The target is a DUF1499 domain-containing protein from the PVC group.

Target sequence: MCAQTFNSSRGVGLHDGRLTPCPSSPNCVCSQDADAAHAIAPLAFRGTAADAMRVLKQVLAGQPRVRVISETPNYLHAEFRTPLCRFVDDVEFLVMESEHVIHVRSASRVGYSDLGTNRRRVEALRREFAAVNR

Starting nanobody, numbered sequentially along the chain: QVQLQESGGGLVQAGGSLRLSCAAAGRIDSISLMGWFRQAPGKEREFVGTMLWGDGITYYADSVKGRFIISRDNAKNTVYLQMNSLKPEDTAVYYCAAYVVDASRGGSKFYWGQGTQVTVSS

In silico complex, binder last:
Amino acid sequence: MCAQTFNSSRGVGLHDGRLTPCPSSPNCVCSQDADAAHAIAPLAFRGTAADAMRVLKQVLAGQPRVRVISETPNYLHAEFRTPLCRFVDDVEFLVMESEHVIHVRSASRVGYSDLGTNRRRVEALRREFAAVNR
Amino acid sequence: QVQLQESGGGLVQAGGSLRLSCAAAGRIDSISLMGWFRQAPGKEREFVGTMLWGDGITYYADSVKGRFIISRDNAKNTVYLQMNSLKPEDTAVYYCAAYVVDASRGGSKFYWGQGTQVTVSS
């Protein structure tokens, strides 16, 4: 029941060192996108990229129904599942030292409208990250 | 289009102080964060500090913590860097940077200023 088994075509992963631009559907936000429908602010961090990744993992561990799928020194992909596991959202983080931010992409695997869920998730994560990273 | 304009750089003796300012101009819907980087000759540009615009929370690089203070003037979309107890190793070009939502285009972007030179003599 909890498995979302099919839709991996939403562009998870890095391409030329960048997050994938959001598709035209409104159920995606990305801090590397410039258009208003998909753009969102990145997360600010203090310290090193390694410190940022450590704090990020701490924040994610405190979230319900989150599973880290892959990780490198500057990139992390996690799945967020709704209660009853009906939907899976992919959330990706890319630490960009040149801008001293963590870029973020949050996208639903299925559907068209997310009713603002991906945007609200990123905004909540930014708040929690800032609270831990004081 | 948004532009960042720095001012306040110059030559100062070690132990002295300088205050940099950076104003954001253009069609701005909101500012998410605004802060400072620096680049010494022959080195990569490095983070100095930033302010999260909504809450006023500041982050600093360890090398400047306790000596540099970021403040703002919301009415002018301006961030300041008060640099105290300056050392020769603080010599660099200081860049303002901001993540800003452009109201006229509906998008957002990381913007860089042109830089202002700070030179600390011993």
């Amino acid at each position: 029941m909890c498995a979302q088994t099919f839709n991996s075509s939403r562009g998870v992963g890095l391409h030329d060192g960048r997050l994938t631009p959001c598709p035209s559907s409104p159920n995606c936000v990305c801090s590397q996108d410039a258009d208003a429908a998909h753009a969102i602010a990145p997360l600010a961090f203090r310290g090193t990229a390694a410190d940022a990744m450590r704090v990020l993992k701490q924040v994610l561990a405190g979230q319900p129904r989150v599973r880290v799928i892959s990780e490198t020194p500057n990139y992390l992909h996690a799945e967020f599942r709704t209660p009853l596991c009906r939907f899976v959202d992919d959330v990706e983080f890319l630490v960009m030292e040149s801008e001293h931010v963590i870029h973020v992409r949050s996208a639903s695997r299925v559907g068209y409208s997310d009713l603002g869920t991906n945007r609200r998730r990123v905004e909540a994560l930014r708040r929690e990250f800032a609270a831990v990273n004081r | 289009q948004v532009q960042l304009q720095e001012s306040g750089g110059g030559l100062v003796q070690a132990g002295g102080s300088l205050r940099l300012s950076c104003a954001a101009a253009g069609r701005i819907d909101s500012i998410s964060l605004m802060g400072w980087f620096r680049q010494a000759p022959g080195k990569e540009r490095e983070f100095v500090g930033t302010m999260l615009w909504g809450d006023g929370i500041t982050y600093y690089a360890d090398s400047v913590k306790g000596r540099f203070i970021i403040s703002r003037d919301n009415a002018k979309n301006t961030v300041y860097l008060q640099m105290n107890s300056l050392k020769p190793e603080d010599t660099a070009v200081y860049y303002c940077a901001a993540y800003v939502v452009d109201a006229s285009r509906g998008g957002s972007k990381f913007y860089w200023g042109q830089g202002t030179q700070v030179t600390v003599s011993s």

Every structure and binding outcome here is computed, and none has been measured.

## Positions 59 and 99

Is there any binding benefit from Y to F at position 59 with Y to K at position 99?

Prediction: None. The pair is a large liability. In the parent sequence, Y59 in CDR2 lies against target A44, F45 and R46. Y99 in CDR3 rests on target A41 and P42 and hydrogen-bonds to the S31 backbone. The mutant has no reliable placement, and we cannot separate the lost hydroxyl at 59 from the lost ring at 99.

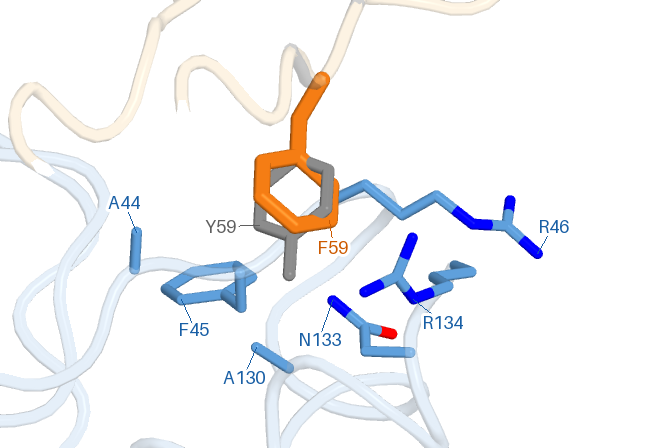
Y to F at position 59, overlaid on the parent pose near target A44, F45 and R46, with the old side chain gray, the new one orange and target residues blue. Throughout, dashed lines are the polar contacts of just the one model drawn; the text follows the consensus of the predictions, so the two can differ.

## Positions 99 and 107

Do Y to L at position 99 and G to P at position 107 damage the interface?

Prediction: Yes, binding likely suffers badly. Leucine is hydrophobic but lacks tyrosine's flat face. Proline restricts the CDR3 backbone where glycine grazes target A34, D35 and A36. Either could explain why no convincing complex forms.

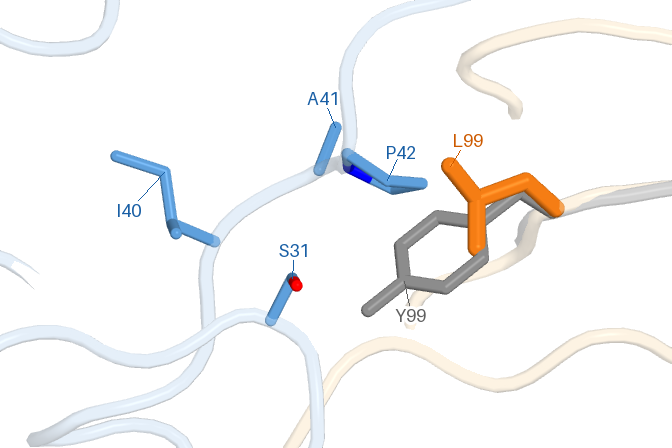
Y to L at position 99, overlaid on the parent pose near target S31, A41 and P42.

## Positions 99 and 106

Y to N at position 99 with G to V at position 106: keep or toss?

Prediction: Toss; binding worsens greatly, with no dependable pose. Asparagine offers little surface to target P42, while valine adds branching where G106 skims target A34 to A36. Both are plausible causes.

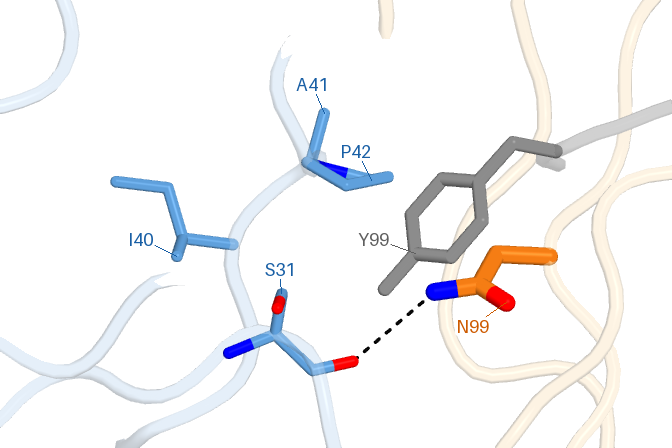
Y to N at position 99, with target S31, I40, A41 and P42.

## Positions 32 and 99

Does binding gain from S to Y at position 32 with Y to V at position 99?

Prediction: No, it loses heavily. S32 in CDR1 only brushes target A41, and a ring added there evidently cannot make up for changing Y99. It may do harm itself, but the mutant's placement is too uncertain to say.

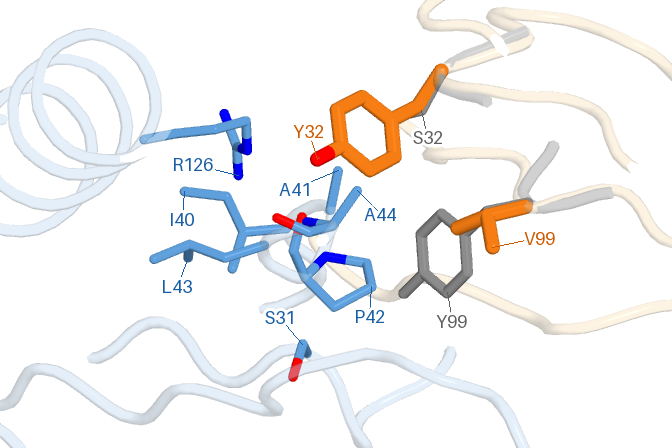
S to Y at position 32 and Y to V at position 99, overlaid on the parent pose near target S31, A41 and P42.

## Position 57

Can you tell whether I to Y at position 57 damages the interface?

Prediction: Yes, binding likely falls sharply. I57 in CDR2 makes only glancing contact with target R134, and the mutant finds no credible pose. So slight a contact does not explain the loss.

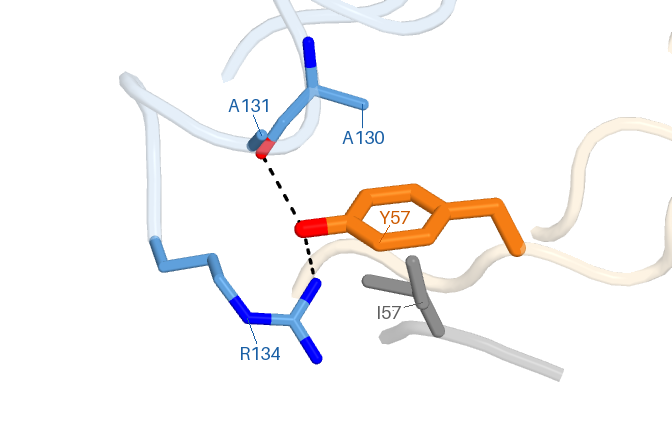
I to Y at position 57, with target A130, A131 and R134.

## Position 110

F to W at position 110: keep or toss, binding-wise?

Prediction: Keep; binding improves. F110 in CDR3 leans on target E99. Tryptophan preserves that contact, adds a hydrogen bond to E99 and reaches target V101. Its larger ring carries an NH donor, which plausibly suits a glutamate neighbor. The binder's own V101 also gains packing against target A39 and I40. This mutant becomes the parent sequence.

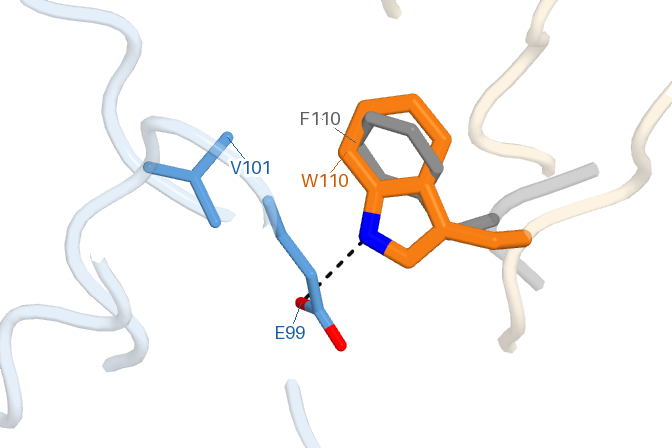
F to W at position 110, with target E99 and V101.

## Position 57 with W110 in place

Is there now any benefit from I to Y at position 57?

Prediction: None. It is again a large liability. I57 has no consistent target contact in this parent sequence, and the tyrosine mutant cannot be placed reliably. The contacts offer no explanation.

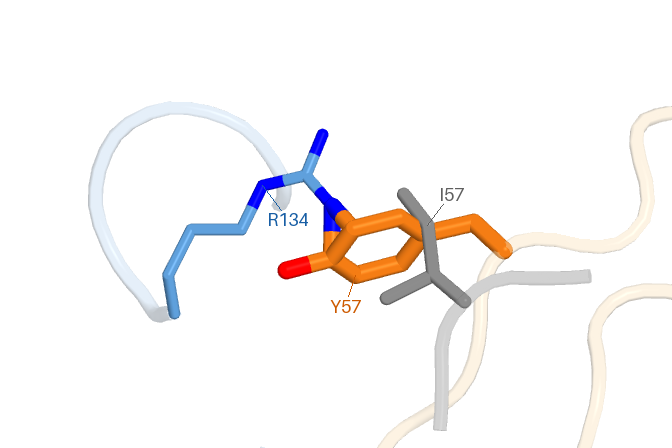
I to Y at position 57, with target R134.

## Positions 52 and 101

Do L to I at position 52 and V to L at position 101 harm the interface?

Prediction: No, they likely benefit binding. I52 in CDR2 covers target A44 as leucine did. L101 in CDR3 keeps valine's contacts with target I40 and A41 but gives up A39.

Elsewhere, binder L33 loses its packing on target A44. Binder S108 trades a hydrogen bond to the target S31 backbone for bonds to the D33 and A34 backbone. The reshaped hydrophobic side chains may let CDR3 settle better, though neither earns the credit alone. Both enter the parent sequence.

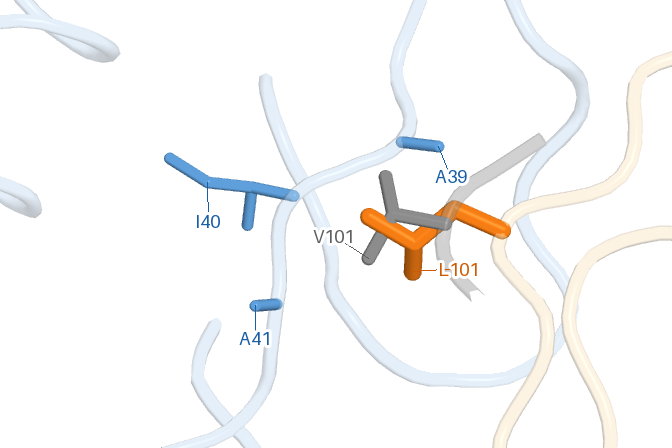
V to L at position 101, with target A39, I40 and A41.

## Positions 101 and 103

L to P at position 101 with A to L at position 103: keep or toss?

Prediction: Toss; binding worsens greatly, and no trustworthy pose emerges. Proline may bend CDR3 and withdraw the packing on target I40 and A41. Leucine may also be too large where binder A103 meets target A36.

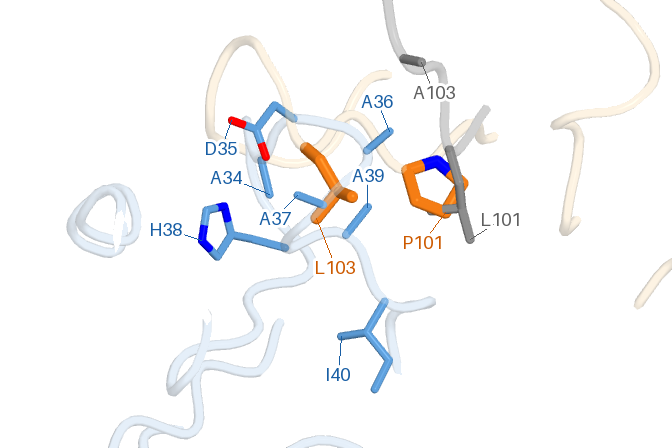
L to P at position 101 and A to L at position 103, overlaid on the parent pose near target A36, A39 and I40.

## Positions 33 and 108

Any binding benefit from L to F at position 33 with S to I at position 108?

Prediction: None. Binding drops steeply, with no settled placement. L33 in CDR1 only grazes target P42, A44 and V101, whereas S108 hydrogen-bonds to the backbone of target D33 and A34. Isoleucine's bulk and lack of a hydroxyl could disrupt that pairing, although F33 may contribute.

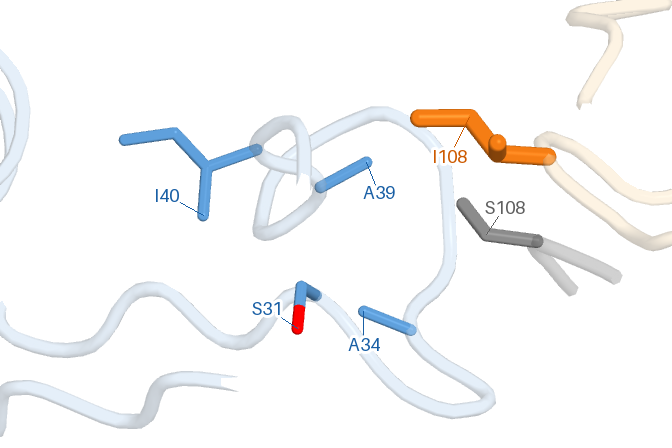
S to I at position 108, overlaid on the parent pose near target S31, A34 and A39.

## Position 108

Does S to H at position 108 damage the interface?

Prediction: Yes, binding likely suffers badly. Serine's bonds to target D33 and A34 disappear, and histidine makes no lasting contact. Binder F37, L101 and D102 gain packing on target H100, A39 and A36, respectively, without compensating. The ring probably cannot fit where the two backbones meet.

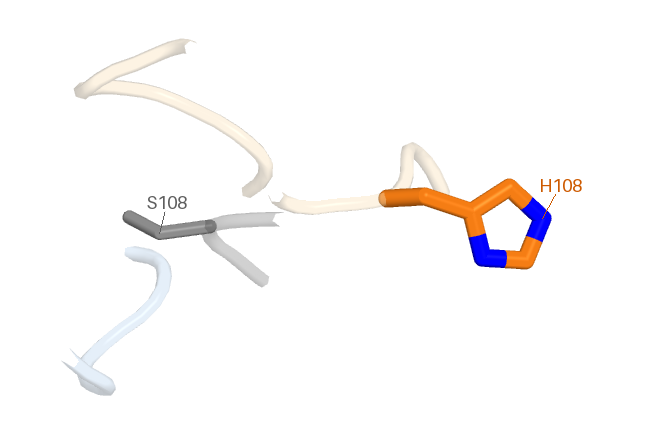
S to H at position 108, with the parent binder overlaid on the mutant's pose and no target residue near enough to draw.

## Positions 108 and 110

S to T at position 108 with W to K at position 110: keep or toss?

Prediction: Toss; binding is much worse. T108 retains a hydroxyl but loses the backbone bonds, merely brushing target A34 and A39. K110 still lies against target E99, yet forms neither tryptophan's hydrogen bond nor a salt bridge.

Binder Y99 shifts its hydrogen bond from target S31 to E99, and L101 leaves target I40 and A41. CDR3 appears to slip, and either substitution could be responsible.

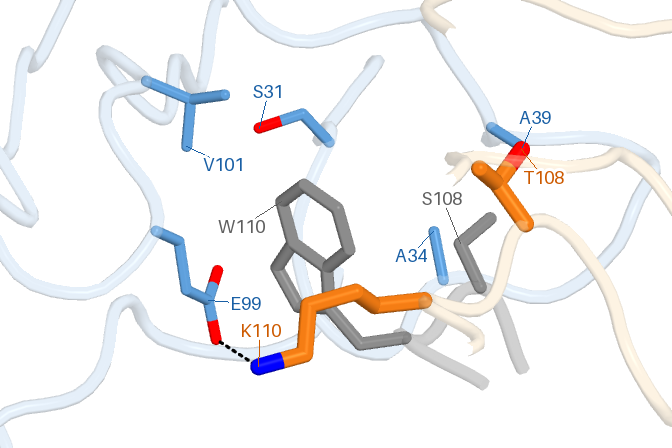
S to T at position 108 and W to K at position 110, with target A34, A39, E99 and V101.

## Positions 57 and 102

Is there any benefit from I to Y at position 57 with D to G at position 102?

Prediction: Yes, a predicted benefit. Where isoleucine had no stable contact, Y57 packs against target R134. Binder D55 gains a salt bridge to that arginine, and Y59 both packs against it and hydrogen-bonds to it. Aromatic rings and a carboxylate are natural partners for arginine.

In CDR3, D102 grazed target A34 and A36, and G102 also brushes D35 and A39. Removing a negative charge near target D35, or freeing the loop, may help. Y57 alone fared poorly in earlier parent sequences, so its value seems to depend on context, perhaps G102, I52 or L101. Both substitutions are carried forward.

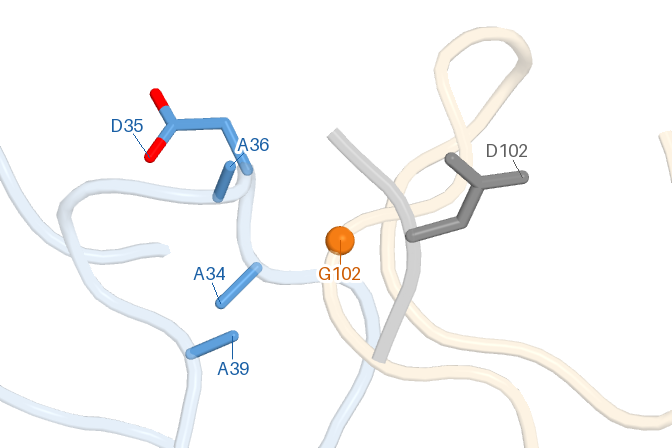
D to G at position 102, with target A34, D35, A36 and A39.

## Positions 99 and 107 with G102 in place

Do Y to D at position 99 and G to I at position 107 hurt the interface?

Prediction: Yes, binding likely suffers severely, leaving no reliable pose. Y99 now packs on target P42 and H103 while still bonding to S31. Aspartate removes that ring and brings negative charge near target D33. Isoleucine may also crowd the spot where G107 skims target D33 to D35.

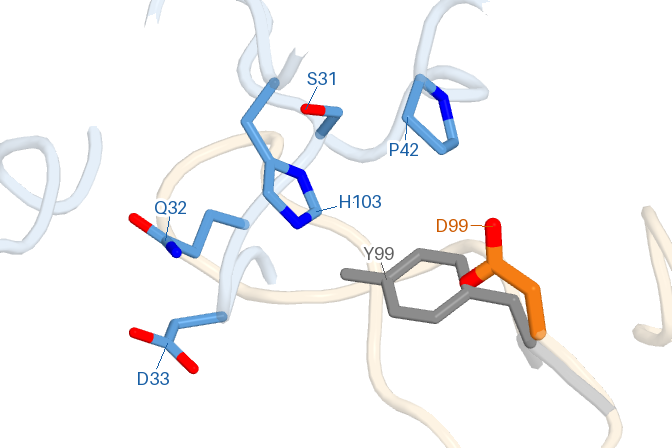
Y to D at position 99, overlaid on the parent pose near target S31, D33, P42 and H103.

## Position 99

Y to F at position 99: keep or toss?

Prediction: Either. Binding is about the same. F99 keeps the packing on target P42 and H103 but loses the hydrogen bond to S31, and binder L101 loses its packing on target I40. This suggests that the ring matters more than the hydroxyl. The parent sequence retains Y99.

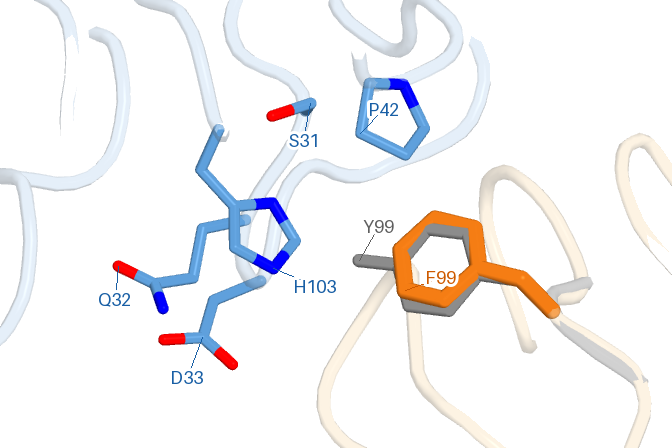
Y to F at position 99, with target S31, P42 and H103.

## Positions 102 and 108

Any binding benefit from G to R at position 102 with S to R at position 108?

Prediction: None. They are a large liability, and no convincing complex forms. Positive charge might seem to suit target D33 and D35, but G102 only skims this stretch and S108 bonds to its backbone. Long side chains may simply lack room at one or both positions.

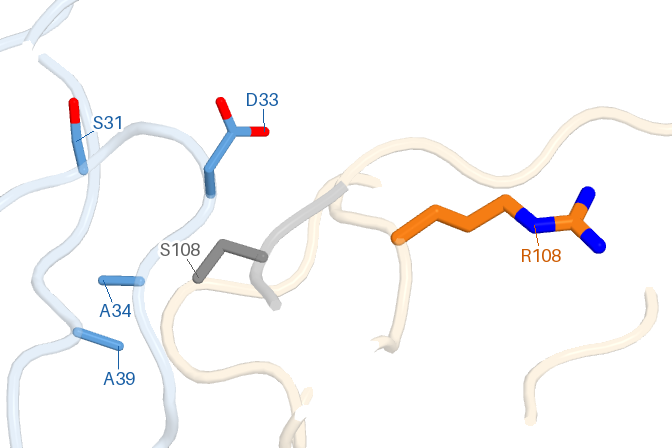
S to R at position 108, overlaid on the parent pose near target S31, D33, A34 and A39.

## Charge at position 108

Does S to D at position 108 damage the interface?

Prediction: Yes, binding likely falls sharply, with no dependable placement. Aspartate cannot donate a hydrogen bond as serine's hydroxyl can, and target D33 may repel it. Together with the histidine mutant, this points to a need for a small, uncharged side chain.

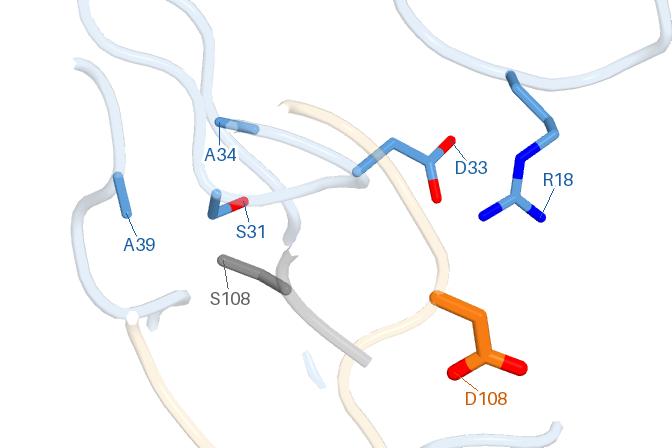
S to D at position 108, overlaid on the parent pose near target S31, D33 and A34.

## What the target asks of a binder

The best design overall carries I52, Y57, L101, G102 and W110. It is predicted to bind far better than the starting nanobody, with a confidently modelled interface.

Final sequence: QVQLQESGGGLVQAGGSLRLSCAAAGRIDSISLMGWFRQAPGKEREFVGTMIWGDGYTYYADSVKGRFIISRDNAKNTVYLQMNSLKPEDTAVYYCAAYVLGASRGGSKWYWGQGTQVTVSS

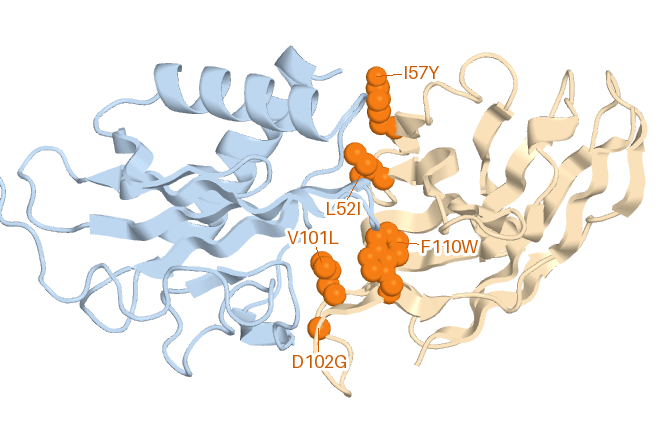
The final complex, with the target pale blue, the binder pale orange and side chains that differ from the start as orange spheres.

In CDR3, the predictions favor an aromatic ring at 99 against target P42 and H103, leucine at 101 against I40 and A41, serine at 108 along the D33 and A34 backbone, and tryptophan at 110 bonding to E99. In CDR2, they favor a hydrophobic side chain at 52 on target A44, with D55, Y57 and Y59 gathered around R134. Y57 is supported only in the background that includes G102. Framework F37 and F47 add packing on target E99 and H100.

The predictions argue against enlarging or charging position 108. More tentatively, because those substitutions came in pairs, they discourage removing the ring at 99 or 110, putting proline into CDR3, or adding bulk at 102, 103, 106 and 107, where the loop runs close to the target.